# Reading a Helical Binder Against AIM19

The target is altered inheritance of mitochondria protein 19 (AIM19) from Mucorales fungi, possibly a single domain of it. The binder is a 92-residue minibinder. The structures and binding outcomes described here are all computed by a prediction model; none is measured.

Target sequence: MTDNLFERIDKQSESPYPVWALSAFNLATVPASFRNAPGLPHPIVSIAFSAIFAGAGYVVNTGDSDNGSGIATAWGLSWAFLHAKKAILSRKPLPLALLGAVTVNTYIYGKKTLKVNGYL

Starting binder sequence: LRRERRRRRRRMRRVYRRVRRRIRRAPRSLRVLILEILVEATMFLHLYILEYVLEIAESGGFERIARFLRKFIYYAAKNTLETFADKFLNPN

The target site is mostly helical and greasy. I44, V45, A48, F49, A51, I52 and G55 line one stretch, V59 and I71 another, and W75, S78, F81 and L82 a third. D64, in a loop, adds a negative charge. The binder meets this surface with its helices 2 and 3, and its K87 forms a modelled salt bridge with target D64. Each mutant below is made from the best design so far.

## A41→L/I49→H/L69→M/A76→R

Two swaps fall on helix 2 (A41, I49) and two on helix 3 (L69, A76). Does a larger, more polar set help?

Result: The mutant ranks far lower, and the starting design stays the best so far. I49 sits on target V45 and L82, but H49 keeps only L82. M69 loses F81, and R76 has no steady contact, while L41 still rests on A48. Polar histidine probably suits this greasy patch less well, though the four swaps cannot be separated.

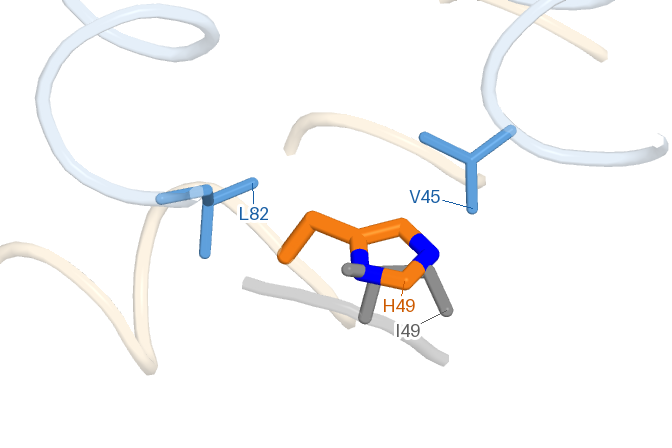
Close-up of I49→H near target V45 and L82, with the old side chain gray, the new one orange and the target blue. Throughout, dashed lines are the polar contacts of just the one model drawn; only those that persist from model to model count as bonds in the text.

## R31→M/T80→V/F88→L

These swaps trade a charge, a hydroxyl and an aromatic ring for plain greasy side chains. Is greasier better?

Result: No; this mutant is far inferior by the score, and the best design so far is unchanged. T80 originally touches target I71 and hydrogen-bonds to W75, while F88 covers Y58. With the swaps, the model finds no placement it trusts. Valine has no hydroxyl to replace threonine's, which may contribute.

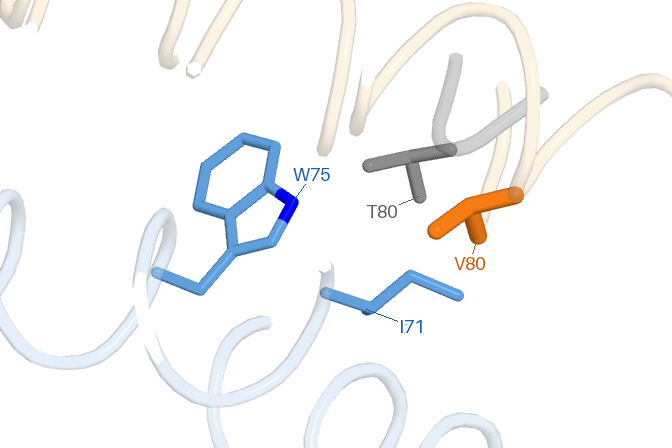
Close-up of T80→V, with target I71 and W75.

## A41→T/T42→Q/A76→D

Three small residues facing the target become more polar or larger. Can the interface take them?

Result: The score puts this mutant far below the best design so far, which is kept. A41 lies on target A48 and T42 on W75, with A76 just reaching A74 and W75. None of these contacts can be read reliably in the mutant, because its pose is uncertain. Added polarity beside alanines and a tryptophan is a likely burden.

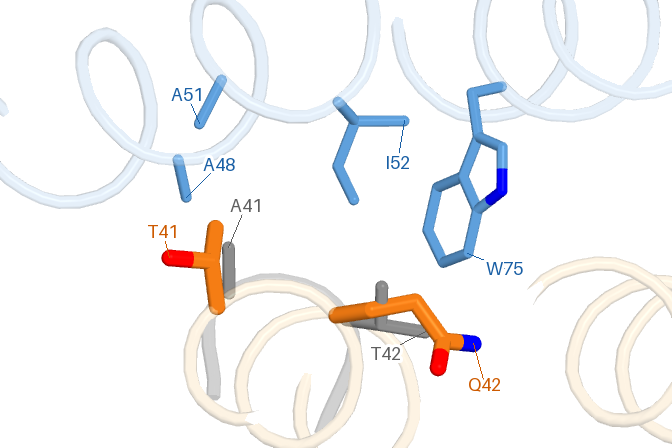
Close-up of A41→T and T42→Q, with target A48, A51, I52 and W75.

## L38→W/N79→D/F84→M

Here L38 grows into a tryptophan, N79 gains a charge and F84 loses its ring. Does the exchange pay?

Result: It ranks far lower, so the best design so far carries on. L38 fits against target A51 and G55, and F84 against G55, V59 and I71; N79 only grazes N67. The mutant has no dependable modelled pose. Tryptophan may simply be too big beside an alanine and a glycine.

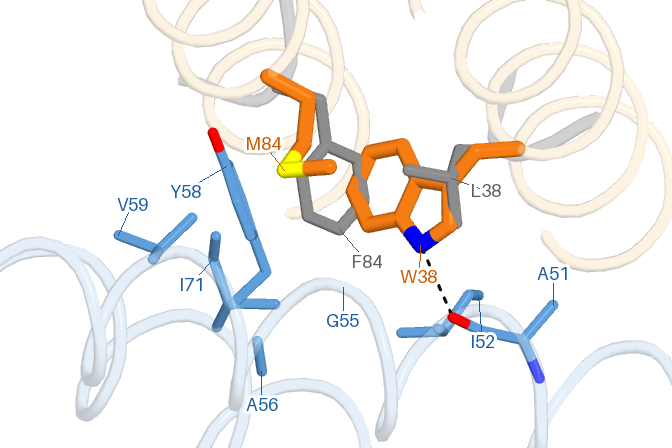
Close-up of L38→W and F84→M, with target A51, I52, G55, A56, Y58, V59 and I71.

## L45→K/I49→P/F72→R

Two positive charges and a proline replace three greasy residues. Could charge work here?

Result: The mutant is inferior by a wide margin, and the best design so far stands. L45 covers target A48, F49 and W75, I49 covers V45 and L82, and F72 meets A74. The model no longer places the binder with confidence. Burying charge against greasy residues is costly, and proline tends to disrupt helices.

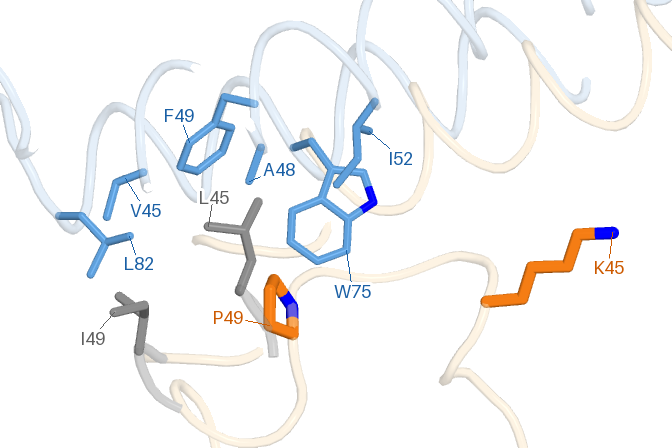
Close-up of L45→K and I49→P laid onto the earlier design's pose, with target V45, A48, F49, I52, W75 and L82.

## Y48→E/Y52→K/T83→I

Two helix 2 tyrosines without steady target contacts become charged, and T83 on helix 3 becomes greasy. What follows?

Result: This mutant ranks higher and becomes the best design so far. K52 now lies along target F81 and L82, and E48 just reaches L82. I83 keeps all of T83's partners, V59, N67 and I71. I49 also gains W75, S78 and F81, although T80 lets go of I71. Isoleucine's greasier surface plausibly suits V59 and I71, but credit is shared among the swaps.

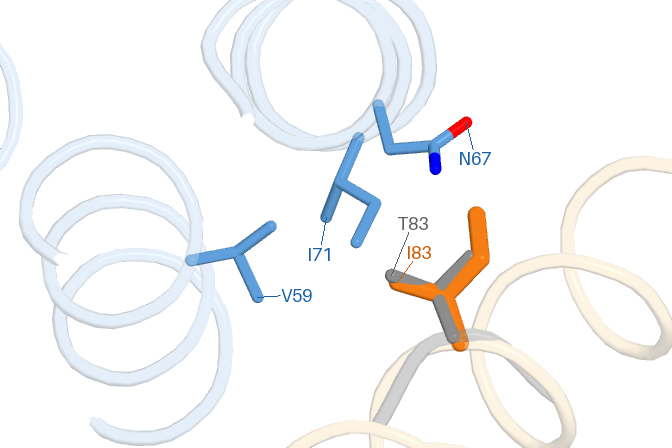
Close-up of T83→I, with target V59, N67 and I71.

## R31→P/F72→L/K87→L

K87 gives up its charge, F72 its ring, and R31 becomes proline. Can greasy contact make up for this?

Result: The mutant ranks lower, and the best design so far is retained. P31 loses a hydrogen bond to target Y58, and L72 no longer holds A74. L87 gathers Y58, V59 and T62, but the salt bridge to D64 is gone. That lost charge pairing is a reasonable suspect, though not an isolated one.

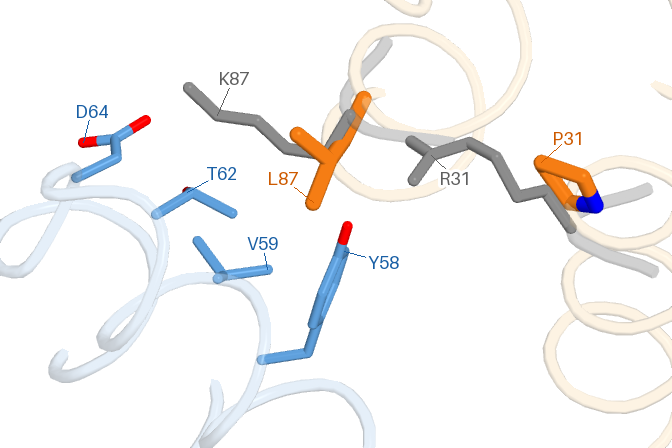
Close-up of R31→P and K87→L, with target Y58, V59, T62 and D64.

## I49→Y/V53→I/A77→L

All three residues grow. Does more bulk mean a better fit?

Result: By the score it is far inferior, leaving the best design so far in place. Y49 trades target W75, S78 and F81 for V45 and H83, keeping L82. I53 adds L82 to F81, but L77 loses W75 and K52 loses both its partners. The extra size appears to shift neighbors rather than fill a gap.

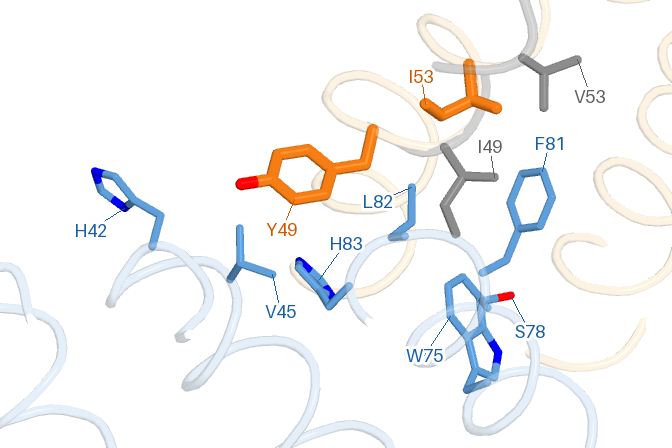
Close-up of I49→Y and V53→I, with target H42, V45, W75, S78, F81, L82 and H83.

## L45→M/K52→G/F72→M

Two residues become methionine, and K52 loses its side chain. Is the surface forgiving?

Result: Not enough; the mutant ranks lower and the best design so far remains. M45 keeps every partner of L45: target V45, A48, F49, I52 and W75. G52, however, only brushes F81, and M72 loses A74. Glycine has no side chain to cover F81 and L82, which may explain part of the drop.

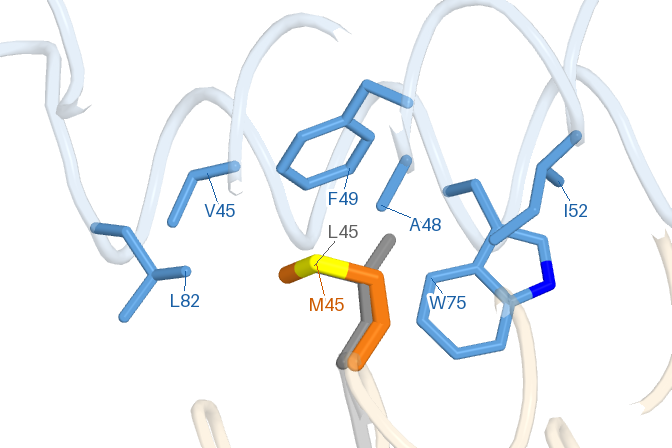
Close-up of L45→M, with target V45, A48, F49, I52, W75 and L82.

## R31→I/A77→S/F84→R

F84, deep in the helix 3 contact, becomes arginine, while R31 turns greasy and A77 polar. Will the binder still settle?

Result: It does not, and the mutant ranks far lower; the best design so far is kept. F84 meets target G55, V59 and I71, A77 meets W75, and R31 hydrogen-bonds to Y58. No reliable pose replaces these contacts. A charge among greasy residues is the likeliest problem, but it is not tested alone.

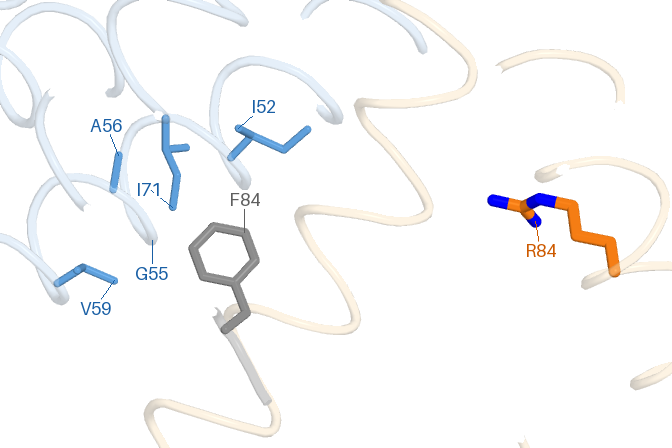
Close-up of F84→R laid onto the earlier design's pose, with target I52, G55, A56, V59 and I71.

## I49→Y/A77→V/I83→T

Tyrosine is tried at 49 with new partners, and I83 returns to threonine. Does the setting change the answer?

Result: This mutant too is far inferior by the score, and the best design so far holds. Y49 keeps target L82 and gains V45, but loses W75, S78 and F81. V77 and T83 keep their predecessors' partners, while K52 again loses F81 and L82. Tyrosine's bulk and hydroxyl may fit poorly at 49.

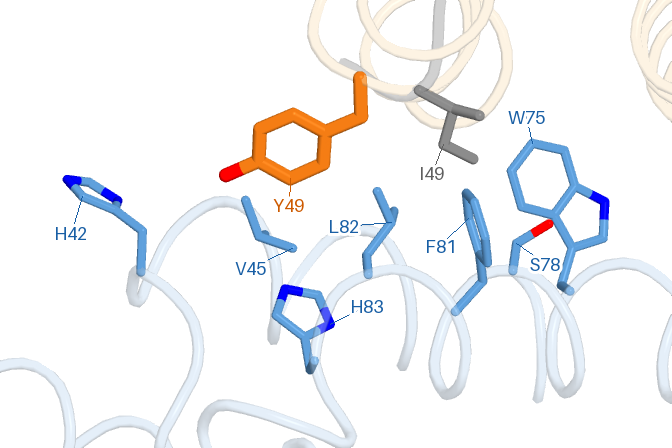
Close-up of I49→Y, with target H42, V45, W75, S78, F81, L82 and H83.

## L38→I/F44→N/L45→M/V53→P

Four helix 2 residues change at once, one to polar asparagine and one to proline. How much can this helix absorb?

Result: Not this much: the mutant ranks far lower, and the best design so far survives. I38 drops target G55, N44 merely grazes I44, and M45 loses V45 and I52. P53 exchanges F81 for L82, and T42 lets go of W75. Polar asparagine is a poor match for I44 and V45, and proline may disturb the helix.

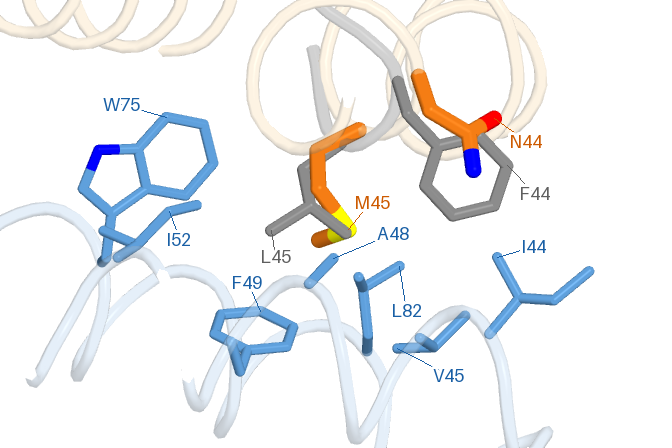
Close-up of F44→N and L45→M, with target I44, V45, A48, F49, I52, W75 and L82.

## I37→L/F44→E/I49→V/F84→R

Two aromatic residues become charged, beside two mild greasy swaps. Can the mild pair hold things together?

Result: The mutant is far inferior, and the best design so far goes forward. F44 rests on target I44, V45 and A48, and F84 on G55, V59 and I71. I49 spans W75, S78, F81 and L82, while I37 has no steady contact. The mutant's placement is not trustworthy, plausibly because two charges face greasy surface.

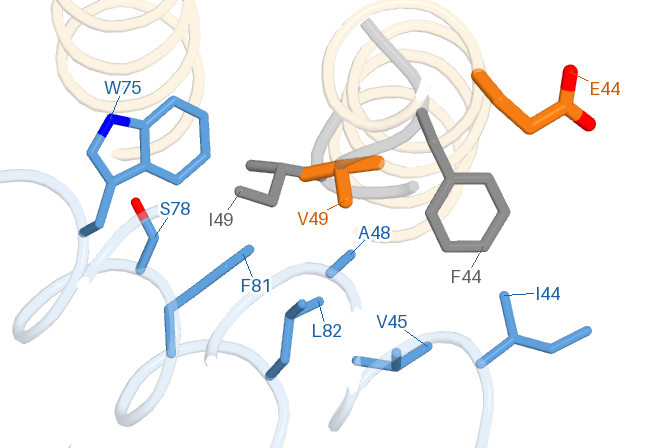
Close-up of F44→E and I49→V laid onto the earlier design's pose, with target I44, V45, A48, W75, S78, F81 and L82.

## L45→I/K52→V/I56→R/I83→M

Three positions receive other greasy side chains, and I56 becomes charged. Do preserved contacts preserve the rank?

Result: They do not; the mutant ranks lower, and the best design so far stays. I45 and M83 keep all their predecessors' partners, and R56 still touches target F81. V52 loses L82, F44 loses A48 and I49 loses W75. These modest losses do not fully explain the result.

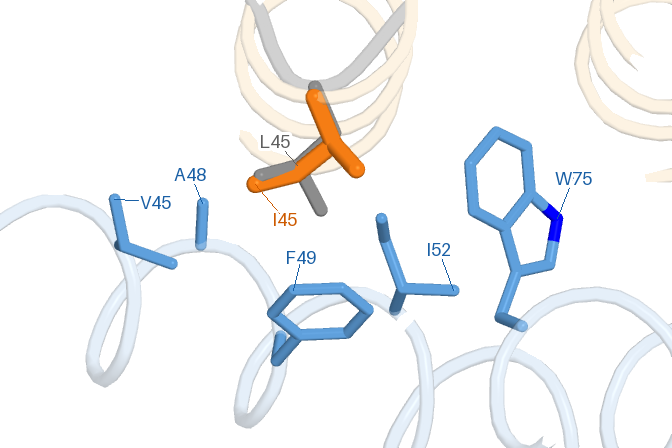
Close-up of L45→I, with target V45, A48, F49, I52 and W75.

## I73→L/I83→W/F84→I

Helix 3 is reshaped: one side chain grows, one loses its ring and one changes branching. Is shape as important as greasiness?

Result: It seems so, as the mutant ranks far lower and the best design so far is unchanged. I73 sits on target W75, I83 on V59, N67 and I71, and F84 on G55, V59 and I71. The model gives no dependable pose with the swaps. All three remain greasy, so a mismatch in size is the natural suspicion.

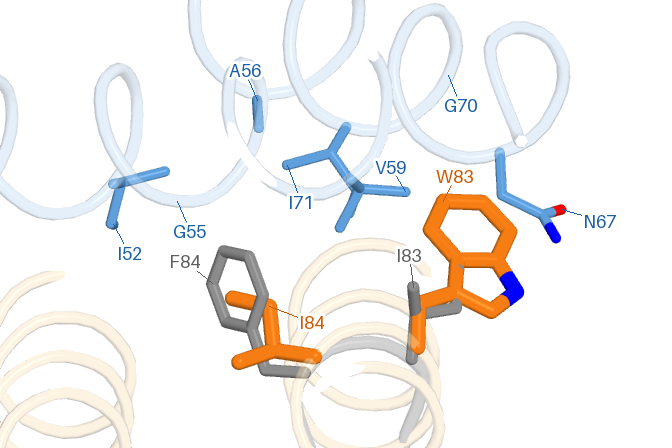
Close-up of I83→W and F84→I, with target I52, G55, A56, V59, N67, G70 and I71.

## L38→V/K52→Y/V53→P

L38 shortens, K52 returns to tyrosine and V53 becomes proline. What becomes of helix 2?

Result: The mutant ranks far below the best design so far, which is kept. V38 holds target A51 but not G55, and Y52 has no steady contact. P53 keeps F81, yet I49 loses W75, S78 and F81, while L50 picks up W75, S78 and L82. Proline's effect on the helix may underlie this change of partners.

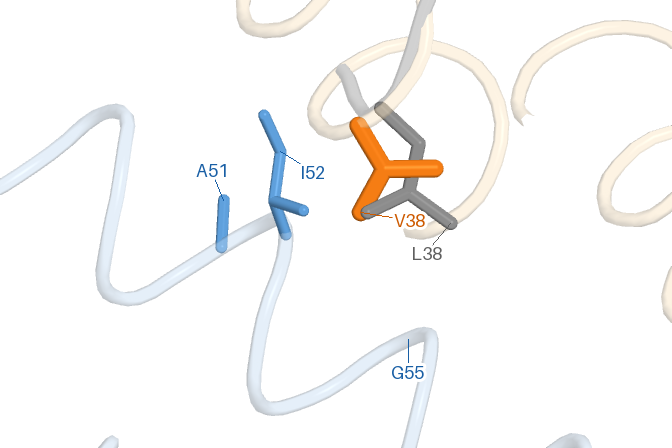
Close-up of L38→V, with target A51, I52 and G55.

## R31→D/E48→K/I83→V

Two charges reverse, and I83 loses a little bulk. Does the score notice?

Result: Barely, if at all: the mutant ranks about level, so the best design so far is not replaced. D31 loses the hydrogen bond to target Y58, K48 grazes L82 just as E48 does, and V83 keeps V59, N67 and I71. Valine and isoleucine are similarly greasy, which fits a near tie, though offsetting effects are possible.

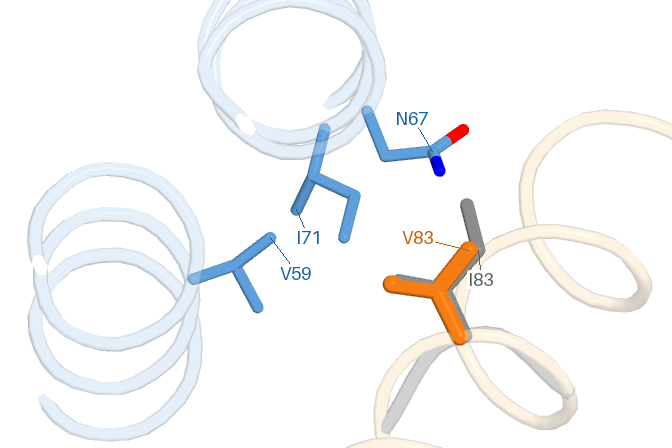
Close-up of I83→V, with target V59, N67 and I71.

## L45→F/F72→D/I73→F

Two residues gain rings, while F72 becomes acidic. Is an aromatic welcome at 45?

Result: Not in this company; the mutant is far inferior by the score, and the best design so far persists. F45 keeps target F49 and W75 and gains L82, but loses V45, A48 and I52. D72 loses A74, and F73 swaps W75 for S78 and F81. The larger ring may displace its surroundings, and aspartate's charge may add to the cost.

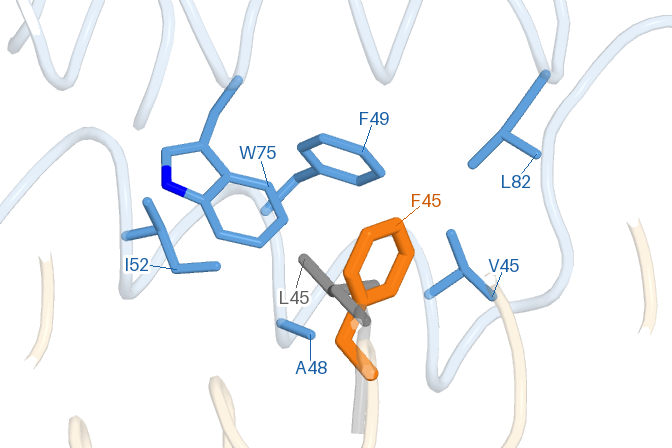
Close-up of L45→F, with target V45, A48, F49, I52, W75 and L82.

## T42→V/F44→L/V53→T/K71→E

Helix 2 gets a greasier residue at 42, a smaller one at 44 and a polar one at 53; K71, away from steady contact, flips its charge. Is this a gain?

Result: Yes, the mutant ranks higher and replaces the best design so far. V42 adds target I52 to W75, and T53 keeps F81. L44 retains only I44, and I49 gives up W75, but K52 gains a hydrogen bond to the backbone of F81. Valine's greasy surface suits I52 and W75, though the swaps are not separated.

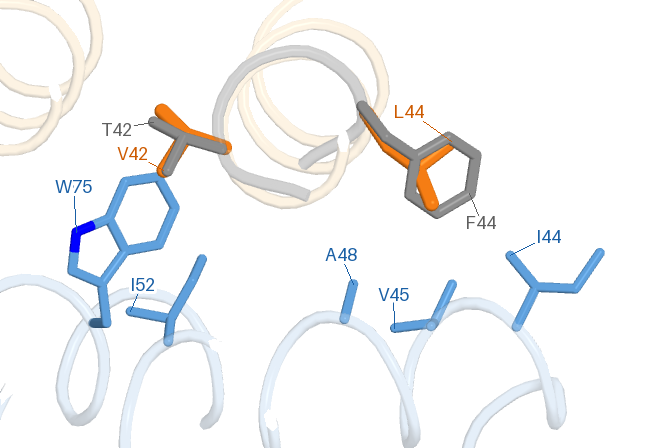
Close-up of T42→V and F44→L, with target I44, V45, A48, I52 and W75.

## The overall best design

This last mutant, which also carries E48, K52 and I83, is the overall best. It ranks far higher than the starting design, with a confidently predicted interface.

Final binder sequence: LRRERRRRRRRMRRVYRRVRRRIRRAPRSLRVLILEILVEAVMLLHLEILEKTLEIAESGGFERIARFLREFIYYAAKNTLEIFADKFLNPN

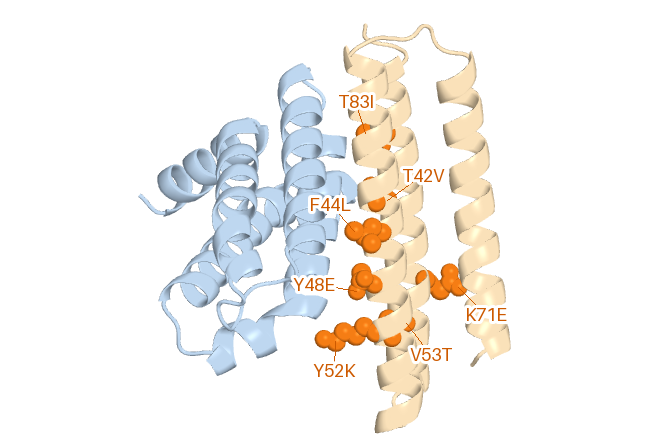
The whole final complex, target pale blue and binder pale orange, with side chains that differ from the start as orange spheres.

## What this target wants from a binder

The predictions favor a greasy helix 2 face: L38 on target A51 and G55, V42 on I52 and W75, L45 on the V45 to I52 stretch and W75, and I49 on S78, F81 and L82. Every replacement tried at 38, 45 or 49 comes in a lower-ranked mutant, even when greasy, so shape seems to matter as well. Position 44 accepts leucine, while asparagine and glutamate appear only in poor mutants.

On helix 3, F84 is best left as phenylalanine, and F72 has no successful substitute. Position 83 favors a mid-sized greasy residue, isoleucine or valine. Keeping K87 opposite D64 and T80 beside W75 looks prudent. K52 is a useful lysine at the edge, reaching F81 and L82, and threonine is tolerated at 53.

The predictions advise against charge at 45, 72 or 84, proline within helix 2, and added bulk at 41 or 77. These swaps were all tested in groups, so each lesson is a lead rather than a proven cause.